# Refining a Minibinder Against a Ribonuclease P Protein, One Variant at a Time

Target, the protein component of ribonuclease P from Candidatus Coproplasma: MRYTRLKKNTDFQKLFKRGKRVFSPHITLLYAPSRTQIMGIALSKKHGKAVRRNRIKRVIRAAYDNTVVNLGCCYSVVVMPKADVEITYGMMERELLSCFKRMNAASQKSPD

Starting design, a minibinder of 90 residues: MSAEEILEEIRREMEEDLPNMTDEERRTAIEMFKEVARELREFVASGKHNLSPEELYEKFQGILWRRFFSKLNGPFYLDGQEEELAKLSQ

The site on the target combined greasy and positively charged surface. Its helices offered Phe12 and Phe16 beside Gln13, Lys17 and Arg18; its strands offered Arg21, Phe23, Ile41 and Met80; its loops added Leu6, Lys7, Leu43, Ser44 and Lys82.

The binder met this surface mainly through its third helix and the loop after it. On that helix, Phe69 sat against the target's Phe16 and Met80, and Glu58 paired with Arg18. In the loop, Phe76 and Leu78 covered Phe12, while Asp79 paired with Lys57 and Arg61. Nearer the front of the binder, Glu13 and Asp17 on the first helix faced Arg21, and Glu25 on the second faced Lys82.

Structures and outcomes alike were computed, not measured: the effect of each sequence change was inferred from a prediction model's own judgment of the interface. Each variant was built from the best design so far and replaced it only if predicted to be better; otherwise its mutations were dropped.

## 1. Tyr77 to Glu, Glu82 to Pro

The predicted affinity conferred by Tyr77 to Glu and Glu82 to Pro roughly equaled that of the best design so far. Both residues lie in the loop after the third helix. Position 77 held the target's Leu43 through a backbone-to-backbone hydrogen bond, which Glu77 kept. Glu82 had formed salt bridges with the target's Arg53 and Lys57, and Pro82 touched nothing steadily. Those salt bridges probably contributed little, perhaps because they were exposed to water.

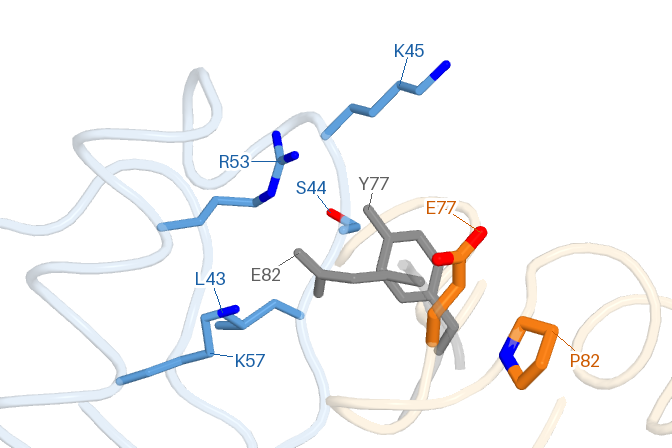
Close-up of Tyr77 to Glu and Glu82 to Pro near the target's Leu43, Ser44, Lys45, Arg53 and Lys57, with old side chains gray, new ones orange and target residues blue. Dashes in these pictures mark polar contacts in a single prediction; some don't hold up in repeat predictions, and the text doesn't count them.

## 2. Glu13 to Lys, Glu25 to Pro, Arg66 to Glu, Leu72 to Met

Our calculations indicated that Glu13 to Lys, Glu25 to Pro, Arg66 to Glu and Leu72 to Met together strongly disfavored complex formation with the target. On the first two helices, Glu13 lost its salt bridge with the target's Arg21, and Glu25 lost both its salt bridge with Lys82 and its packing on Phe23. On the third helix, position 72 lost its backbone's hydrogen bond to Lys46, while Glu66 kept Arg66's contacts with Gln13 and Phe16. A likely factor is lost charge pairing, since Lys13 carries the same charge as Arg21, but the four mutations cannot be separated.

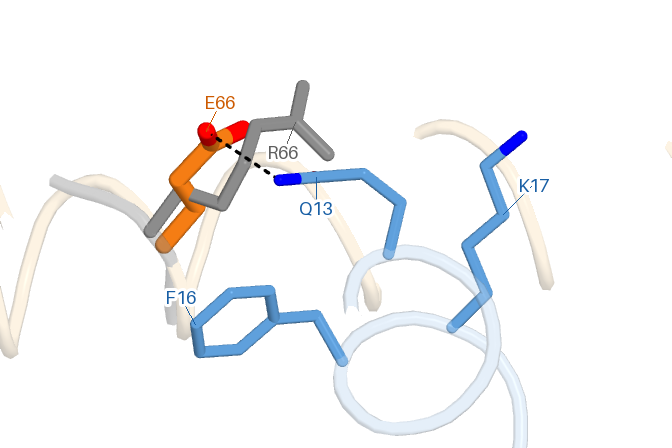
Close-up of Arg66 to Glu near the target's Gln13, Phe16 and Lys17.

## 3. Leu78 to Ile, Asp79 to Arg

Binding was evaluated for Leu78 to Ile with Asp79 to Arg, which was predicted to hurt it severely. In the loop, Leu78 had covered the target's Leu6, Lys7 and Phe12; Ile78 kept only Phe12. Asp79 had bonded to Ile41 backbone to backbone and formed salt bridges with Lys57 and Arg61. Arg79 lost all of this and merely brushed Lys7. Putting a positive side chain where the target is already positive probably caused repulsion, though the share due to Ile78 is unknown.

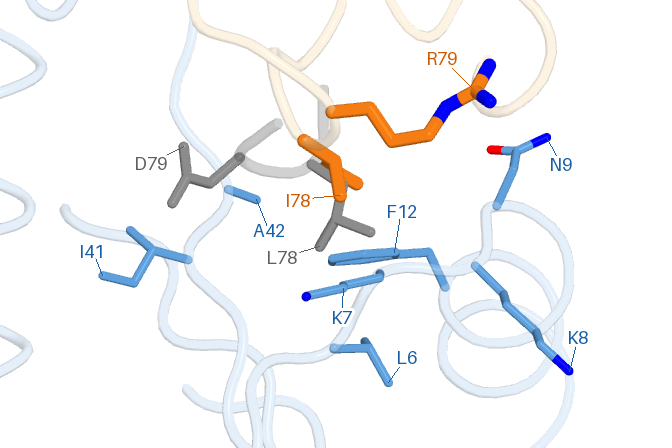
Close-up of Leu78 to Ile and Asp79 to Arg near the target's Leu6, Lys7, Lys8, Asn9, Phe12, Ile41 and Ala42.

## 4. Glu13 to Tyr, Met21 to Trp, Trp65 to Gln, Leu78 to Ile

With Glu13 to Tyr, Met21 to Trp, Trp65 to Gln and Leu78 to Ile in place, the target was predicted to be engaged far worse than by the best design so far. The model could not place this binder reliably, so the new contacts are unknown. Before the change, Glu13 paired with the target's Arg21, Trp65 on the third helix lay against that same arginine, Met21 covered Phe23 from a loop, and Leu78 covered Leu6, Lys7 and Phe12. Gln65, smaller and not aromatic, may have covered Arg21 poorly, but any of the four could be responsible.

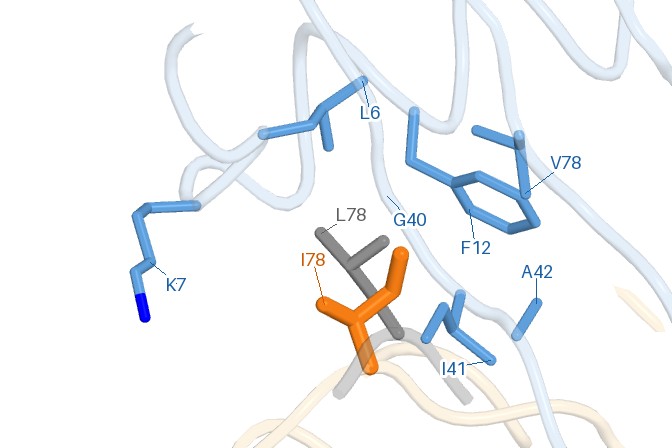
Close-up of Leu78 to Ile near the target's Leu6, Lys7, Phe12, Gly40, Ile41, Ala42 and Val78.

## 5. Glu58 to Ile, Phe76 to Ser, Leu78 to Asn, Glu82 to Ile

For Glu58 to Ile, Phe76 to Ser, Leu78 to Asn and Glu82 to Ile, the predicted consequence for complex formation was a large loss. The binder shifted on the target. Phe76 had filled the space by Phe12, Phe16 and Met80, whereas Ser76 only grazed Ser44, and Asn78 held nothing steadily. Ile58 gave up the salt bridge with Arg18. Ile82 did gain packing on Asn9 and Phe12, but the backbone bonds from positions 77 and 79 to the target's Leu43 and Ile41 were lost. Small or polar side chains probably could not replace the greasy contacts in the loop.

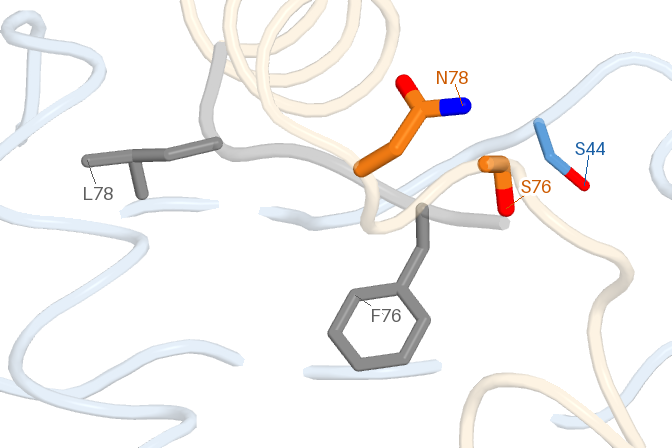
Close-up of Leu78 to Asn and Phe76 to Ser near the target's Ser44, with the old binder laid onto the new pose.

## 6. Asn20 to Gln, Gly74 to Ile, Tyr77 to Leu, Gln81 to Met

The Asn20 to Gln, Gly74 to Ile, Tyr77 to Leu and Gln81 to Met substitutions were predicted to reduce affinity for the target greatly. Again the placement was too uncertain to show new contacts. Asn20, on the first helix, and Gly74, just past the third, had made only light contact. Tyr77 had bonded to the target's Leu43 through its backbone, and Gln81's side chain had bonded to the backbone of Lys7. Met81 cannot make that hydrogen bond, which may have contributed, but the cause cannot be isolated.

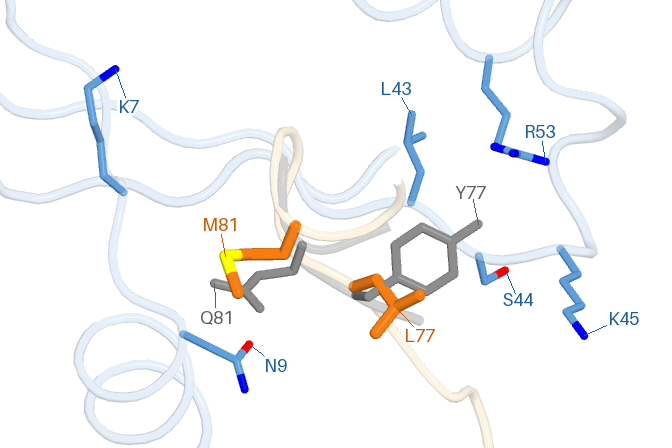
Close-up of Tyr77 to Leu and Gln81 to Met near the target's Lys7, Asn9, Leu43, Ser44, Lys45 and Arg53.

## 7. Glu13 to Gln, Met21 to Trp, Glu25 to Val, Trp65 to Tyr

The predicted affinity conferred by Glu13 to Gln, Met21 to Trp, Glu25 to Val and Trp65 to Tyr trailed that of the best design so far by a wide margin. No reliable placement emerged. The original Glu13 and Glu25 had paired with the target's Arg21 and Lys82, Met21 had covered Phe23, and Trp65 had rested on Arg21. Gln13 and Val25 removed two negative charges facing a positive surface, a plausible but unproven reason for the loss.

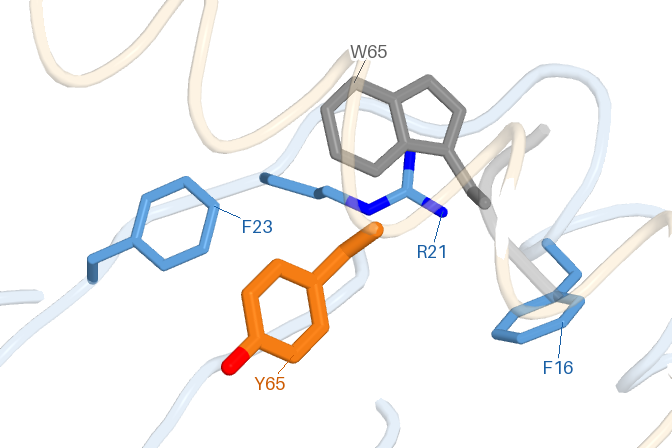
Close-up of Trp65 to Tyr near the target's Phe16, Arg21 and Phe23.

## 8. Gly62 to Ala, Asp79 to Glu

Our calculations indicated that Gly62 to Ala with Asp79 to Glu was about neutral toward complex formation with the target. On the third helix, Gly62 had only skimmed the target's Phe16 and Lys17; Ala62 packed on both. In the loop, Glu79 kept the backbone bond to Ile41 and the salt bridge with Arg61, but exchanged the one with Lys57 for another with Arg5. Glu carries the same charge as Asp, which probably explains why the site still accepted it.

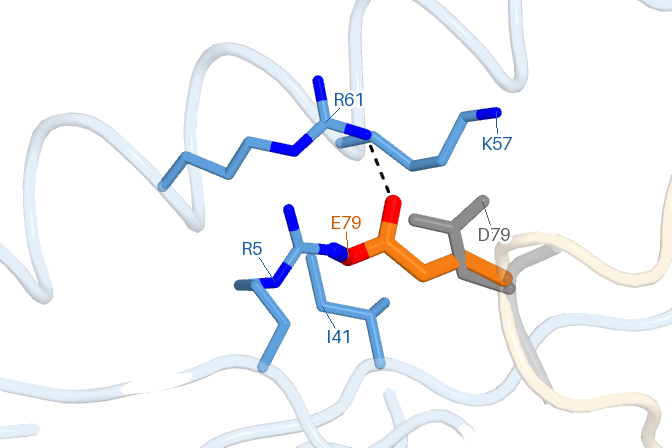
Close-up of Asp79 to Glu near the target's Arg5, Ile41, Lys57 and Arg61.

## 9. Asp17 to Ala, Asn20 to Asp, Glu58 to Asp, Tyr77 to Phe

Binding was evaluated for Asp17 to Ala, Asn20 to Asp, Glu58 to Asp and Tyr77 to Phe, which together were predicted to hurt it. Several contacts survived or improved: Asp58 kept the salt bridge with the target's Arg18, Asp20 gained one with Arg102, and Phe77 kept its backbone bond to Leu43 while packing on Leu43, Ser44 and Arg53. Ala17, however, lost Asp17's salt bridge with Arg21 and kept only Phe23. That missing charge is the clearest candidate, though not an isolated cause.

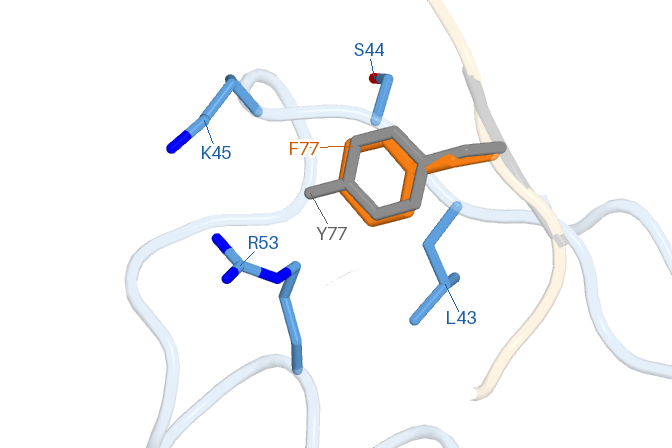
Close-up of Tyr77 to Phe near the target's Leu43, Ser44, Lys45 and Arg53.

## 10. Leu72 to Glu, Gly74 to Lys

With Leu72 to Glu and Gly74 to Lys in place, the target was predicted to be engaged worse than by the best design so far. At the end of the third helix, position 72 lost its backbone's hydrogen bond to the target's Lys46. Lys74, just beyond, lightly touched Ser44, Lys45 and Lys46. Phe76 also shifted, losing Phe16 and gaining Ala42. Lys74 may have been repelled by the two target lysines, but the effects of the two mutations remain entangled.

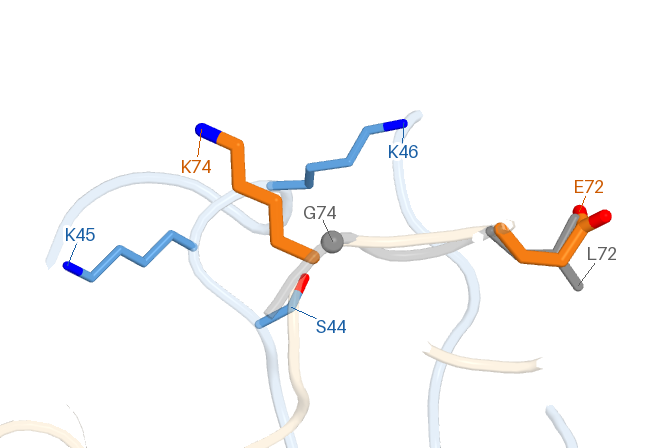
Close-up of Gly74 to Lys and Leu72 to Glu near the target's Ser44, Lys45 and Lys46.

## 11. Glu58 to Asp, Glu82 to Lys

For Glu58 to Asp and Glu82 to Lys, the predicted consequence for complex formation was essentially no difference. Asp58 kept the salt bridge with the target's Arg18 and added packing on Lys17. Lys82 lost the salt bridges with Arg53 and Lys57 and found no steady partner. Position 58 probably tolerated Asp because the negative charge was preserved, while position 82 again appeared able to do without its charge pairing.

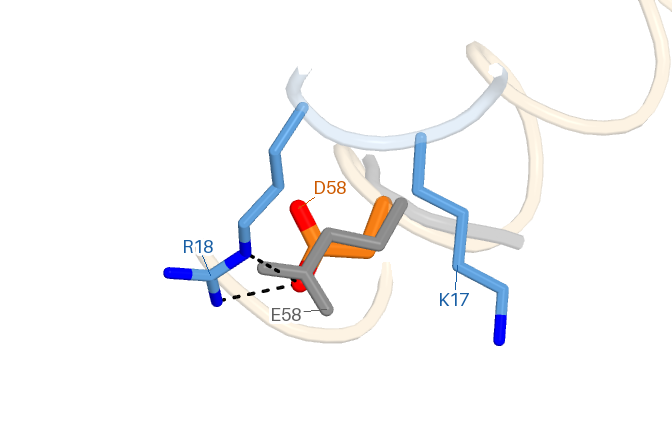
Close-up of Glu58 to Asp near the target's Lys17 and Arg18.

## 12. Glu13 to Lys, Phe69 to Leu, Asn73 to Asp, Glu82 to Asp

The Glu13 to Lys, Phe69 to Leu, Asn73 to Asp and Glu82 to Asp substitutions were predicted to reduce affinity for the target greatly. On the third helix, Phe69 had spanned the target's Phe16, Arg21, Thr28, Leu30 and Met80; Leu69 reached only Phe16 and Met80. Phe76 also left Phe12 and Phe16. Asp73 kept both of Asn73's hydrogen bonds, while positions 13 and 82 lost their salt bridges. Leu69's smaller, non-aromatic side chain probably covered too little surface, although the combination hides its exact share.

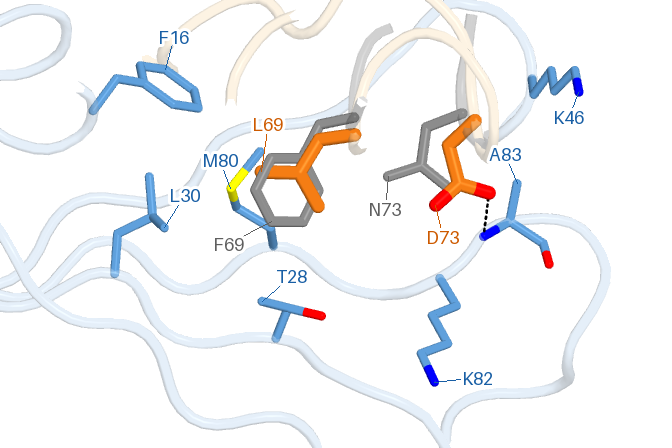
Close-up of Asn73 to Asp and Phe69 to Leu near the target's Phe16, Thr28, Leu30, Lys46, Met80, Lys82 and Ala83.

## 13. Asp17 to Asn, Asn73 to His

The predicted affinity conferred by Asp17 to Asn and Asn73 to His trailed that of the best design so far by a wide margin. Asn17 still packed on the target's Phe23 but lost the salt bridge with Arg21. On the third helix, His73 kept the backbone's bond to Ser44 but lost the side chain's bond to the backbone of Ala83. Losing the negative charge opposite Arg21 was probably costly, and the lost hydrogen bond may have added to it.

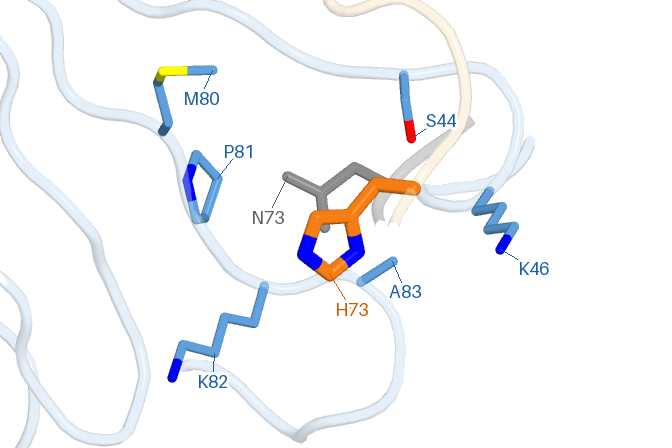
Close-up of Asn73 to His near the target's Ser44, Lys46, Met80, Pro81, Lys82 and Ala83.

## 14. Arg66 to Gln, Lys71 to Gln

Our calculations indicated that Arg66 to Gln with Lys71 to Gln was about neutral toward complex formation with the target. Both residues sit on the third helix. Gln66 kept the hydrogen bond to the target's Gln13 and the packing on Phe16, while Gln71 gave up only a glancing contact with Lys46. The positive charge at position 66 therefore seemed unnecessary.

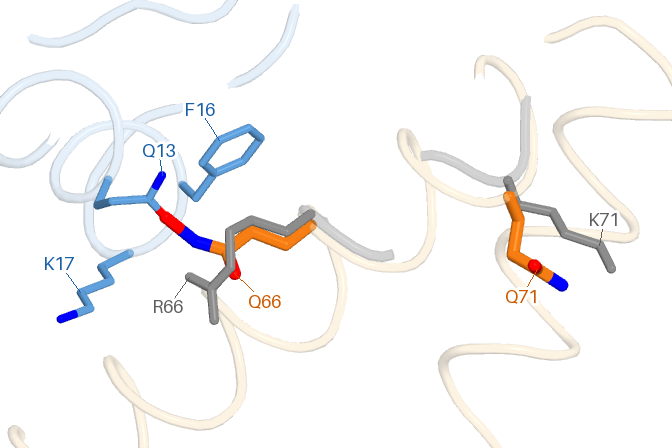
Close-up of Arg66 to Gln and Lys71 to Gln near the target's Gln13, Phe16 and Lys17.

## 15. Gly62 to Ala, Arg66 to Ile

Binding was evaluated for Gly62 to Ala with Arg66 to Ile, which was predicted to help it, so both mutations were carried forward. Ala62 packed on the target's Phe16 and Lys17, as it had beside Glu79 in an earlier variant that only matched the best. Ile66 gave up the hydrogen bond to Gln13 but kept Phe16, and Leu85 in the end loop now reached Phe12. A greasy side chain probably suits the aromatic Phe16 better than a charged one, though Ile66 was not tested alone.

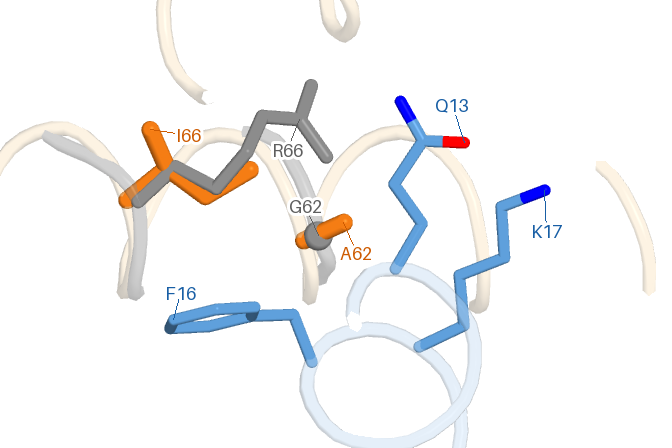
Close-up of Arg66 to Ile and Gly62 to Ala near the target's Gln13, Phe16 and Lys17.

## 16. Met21 to Trp, Glu25 to Gln, Glu58 to Ser, Leu85 to His

With Met21 to Trp, Glu25 to Gln, Glu58 to Ser and Leu85 to His in place, the target was predicted to be engaged far worse than by the best design so far. Trp21 still packed on the target's Phe23. Gln25 lost the salt bridge with Lys82, Ser58 lost the one with Arg18, and His85 left Phe12, Gln13 and Phe16. The loss of two negative charges facing positive residues probably mattered, as may have the loss of greasy contact at position 85.

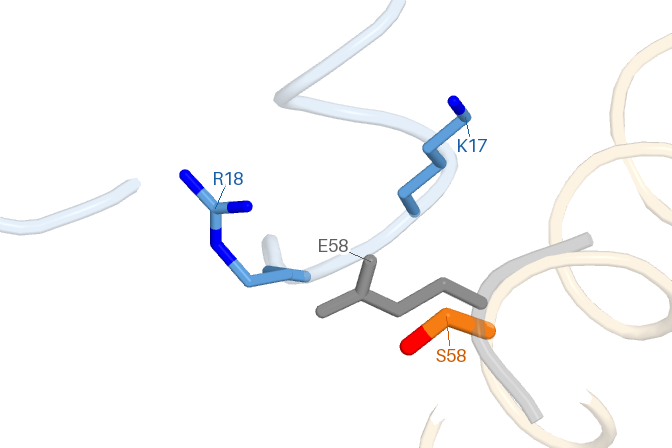
Close-up of Glu58 to Ser near the target's Lys17 and Arg18.

## 17. Glu13 to Ala, Tyr77 to Lys, Leu85 to Phe, Leu88 to Arg

For Glu13 to Ala, Tyr77 to Lys, Leu85 to Phe and Leu88 to Arg, the predicted consequence for complex formation was a gain, and all four joined the best design so far. Phe85 kept the target's Phe12, Gln13 and Phe16 and added Asn9. Lys77 kept the backbone bond to Leu43 despite losing side-chain contacts, and Gln81 gained a hydrogen bond to Asn9. Ala13 gave up the salt bridge with Arg21, and Arg88 touched nothing steadily. The larger aromatic Phe85 is the likeliest contributor, but the variant does not isolate it.

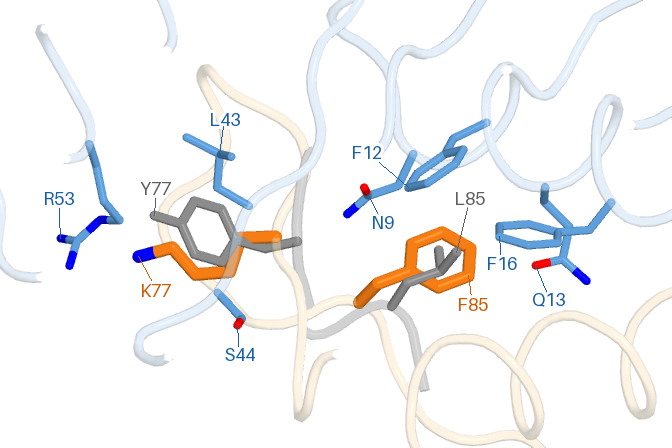
Close-up of Leu85 to Phe and Tyr77 to Lys near the target's Asn9, Phe12, Gln13, Phe16, Leu43, Ser44 and Arg53.

## 18. Glu25 to Val, Asp79 to Glu, Gln81 to Leu, Phe85 to Tyr

The Glu25 to Val, Asp79 to Glu, Gln81 to Leu and Phe85 to Tyr substitutions were predicted to reduce affinity for the target greatly. Val25 lost the salt bridge with the target's Lys82. Glu79 kept Lys57 but lost Arg61. Leu81 could not replace Gln81's hydrogen bonds to Lys7 and Asn9, and Tyr85 lost every steady contact Phe85 had made. Tyr's added polarity may have suited the greasy surface poorly, but the four effects cannot be separated.

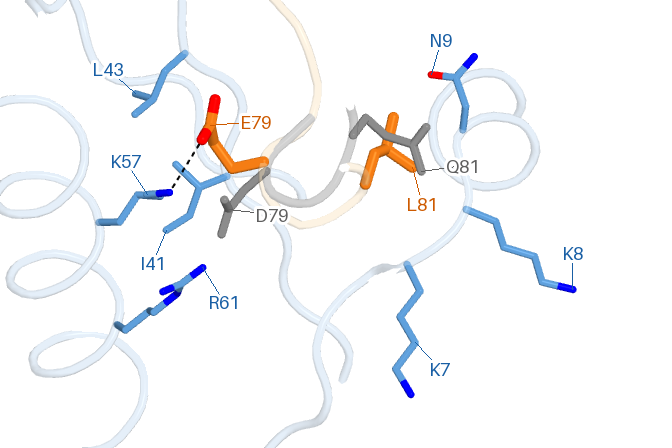
Close-up of Asp79 to Glu and Gln81 to Leu near the target's Lys7, Lys8, Asn9, Ile41, Leu43, Lys57 and Arg61.

## The resulting design

The best design overall was the one reached with Phe85. Relative to the start, it carried Glu13 to Ala, Gly62 to Ala, Arg66 to Ile, Tyr77 to Lys, Leu85 to Phe and Leu88 to Arg. It was predicted to bind better than the starting design, with a confidently modelled interface.

Final design: MSAEEILEEIRRAMEEDLPNMTDEERRTAIEMFKEVARELREFVASGKHNLSPEELYEKFQAILWIRFFSKLNGPFKLDGQEEEFAKRSQ

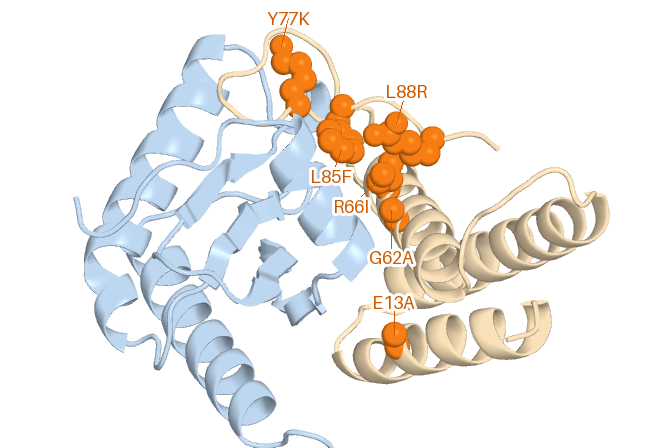
The whole final complex, with the target pale blue, the binder pale orange and the side chains that differ from the start shown as orange spheres.

## What this target wants from a binder

The predictions favored a greasy core aimed at the target's Phe12, Phe16 and Met80. Phe69, Phe76 and Leu78 supplied much of it, and every variant that altered them fared far worse, though always alongside other mutations. Ala62 with Ile66, and later Phe85, appeared in the variants that gained. Polar replacements at position 85 lost their contacts.

Around that core, the predictions favored negative charge facing the target's positive residues: Asp17 toward Arg21, Glu25 toward Lys82, an acid at 58 toward Arg18, and an acid at 79 toward Lys57 and Arg61. Asp at 58 and Glu at 79 each appeared in a variant that held level, so the charge seemed to matter more than the exact side chain, though neither was tested alone. Not every salt bridge counted: those of Glu82 were lost without apparent cost in two variants, and that of Glu13 was absent from the best design.

Hydrogen bonds helped complete the fit. Asn73 and Gln81 are best kept for their side chains' bonds to the target. Position 77 mainly offered its backbone to Leu43, and its side chain could be Glu or Lys.

The predictions advise against positive charge at position 79 and against removing the acids at 17, 25 and 58. They also give reason for caution with Trp at 21, which appeared only in variants that fared far worse, even though its contact with Phe23 survived in the one case where it could be seen. Because most mutations were tested in groups, these lessons are best treated as hypotheses to test one at a time.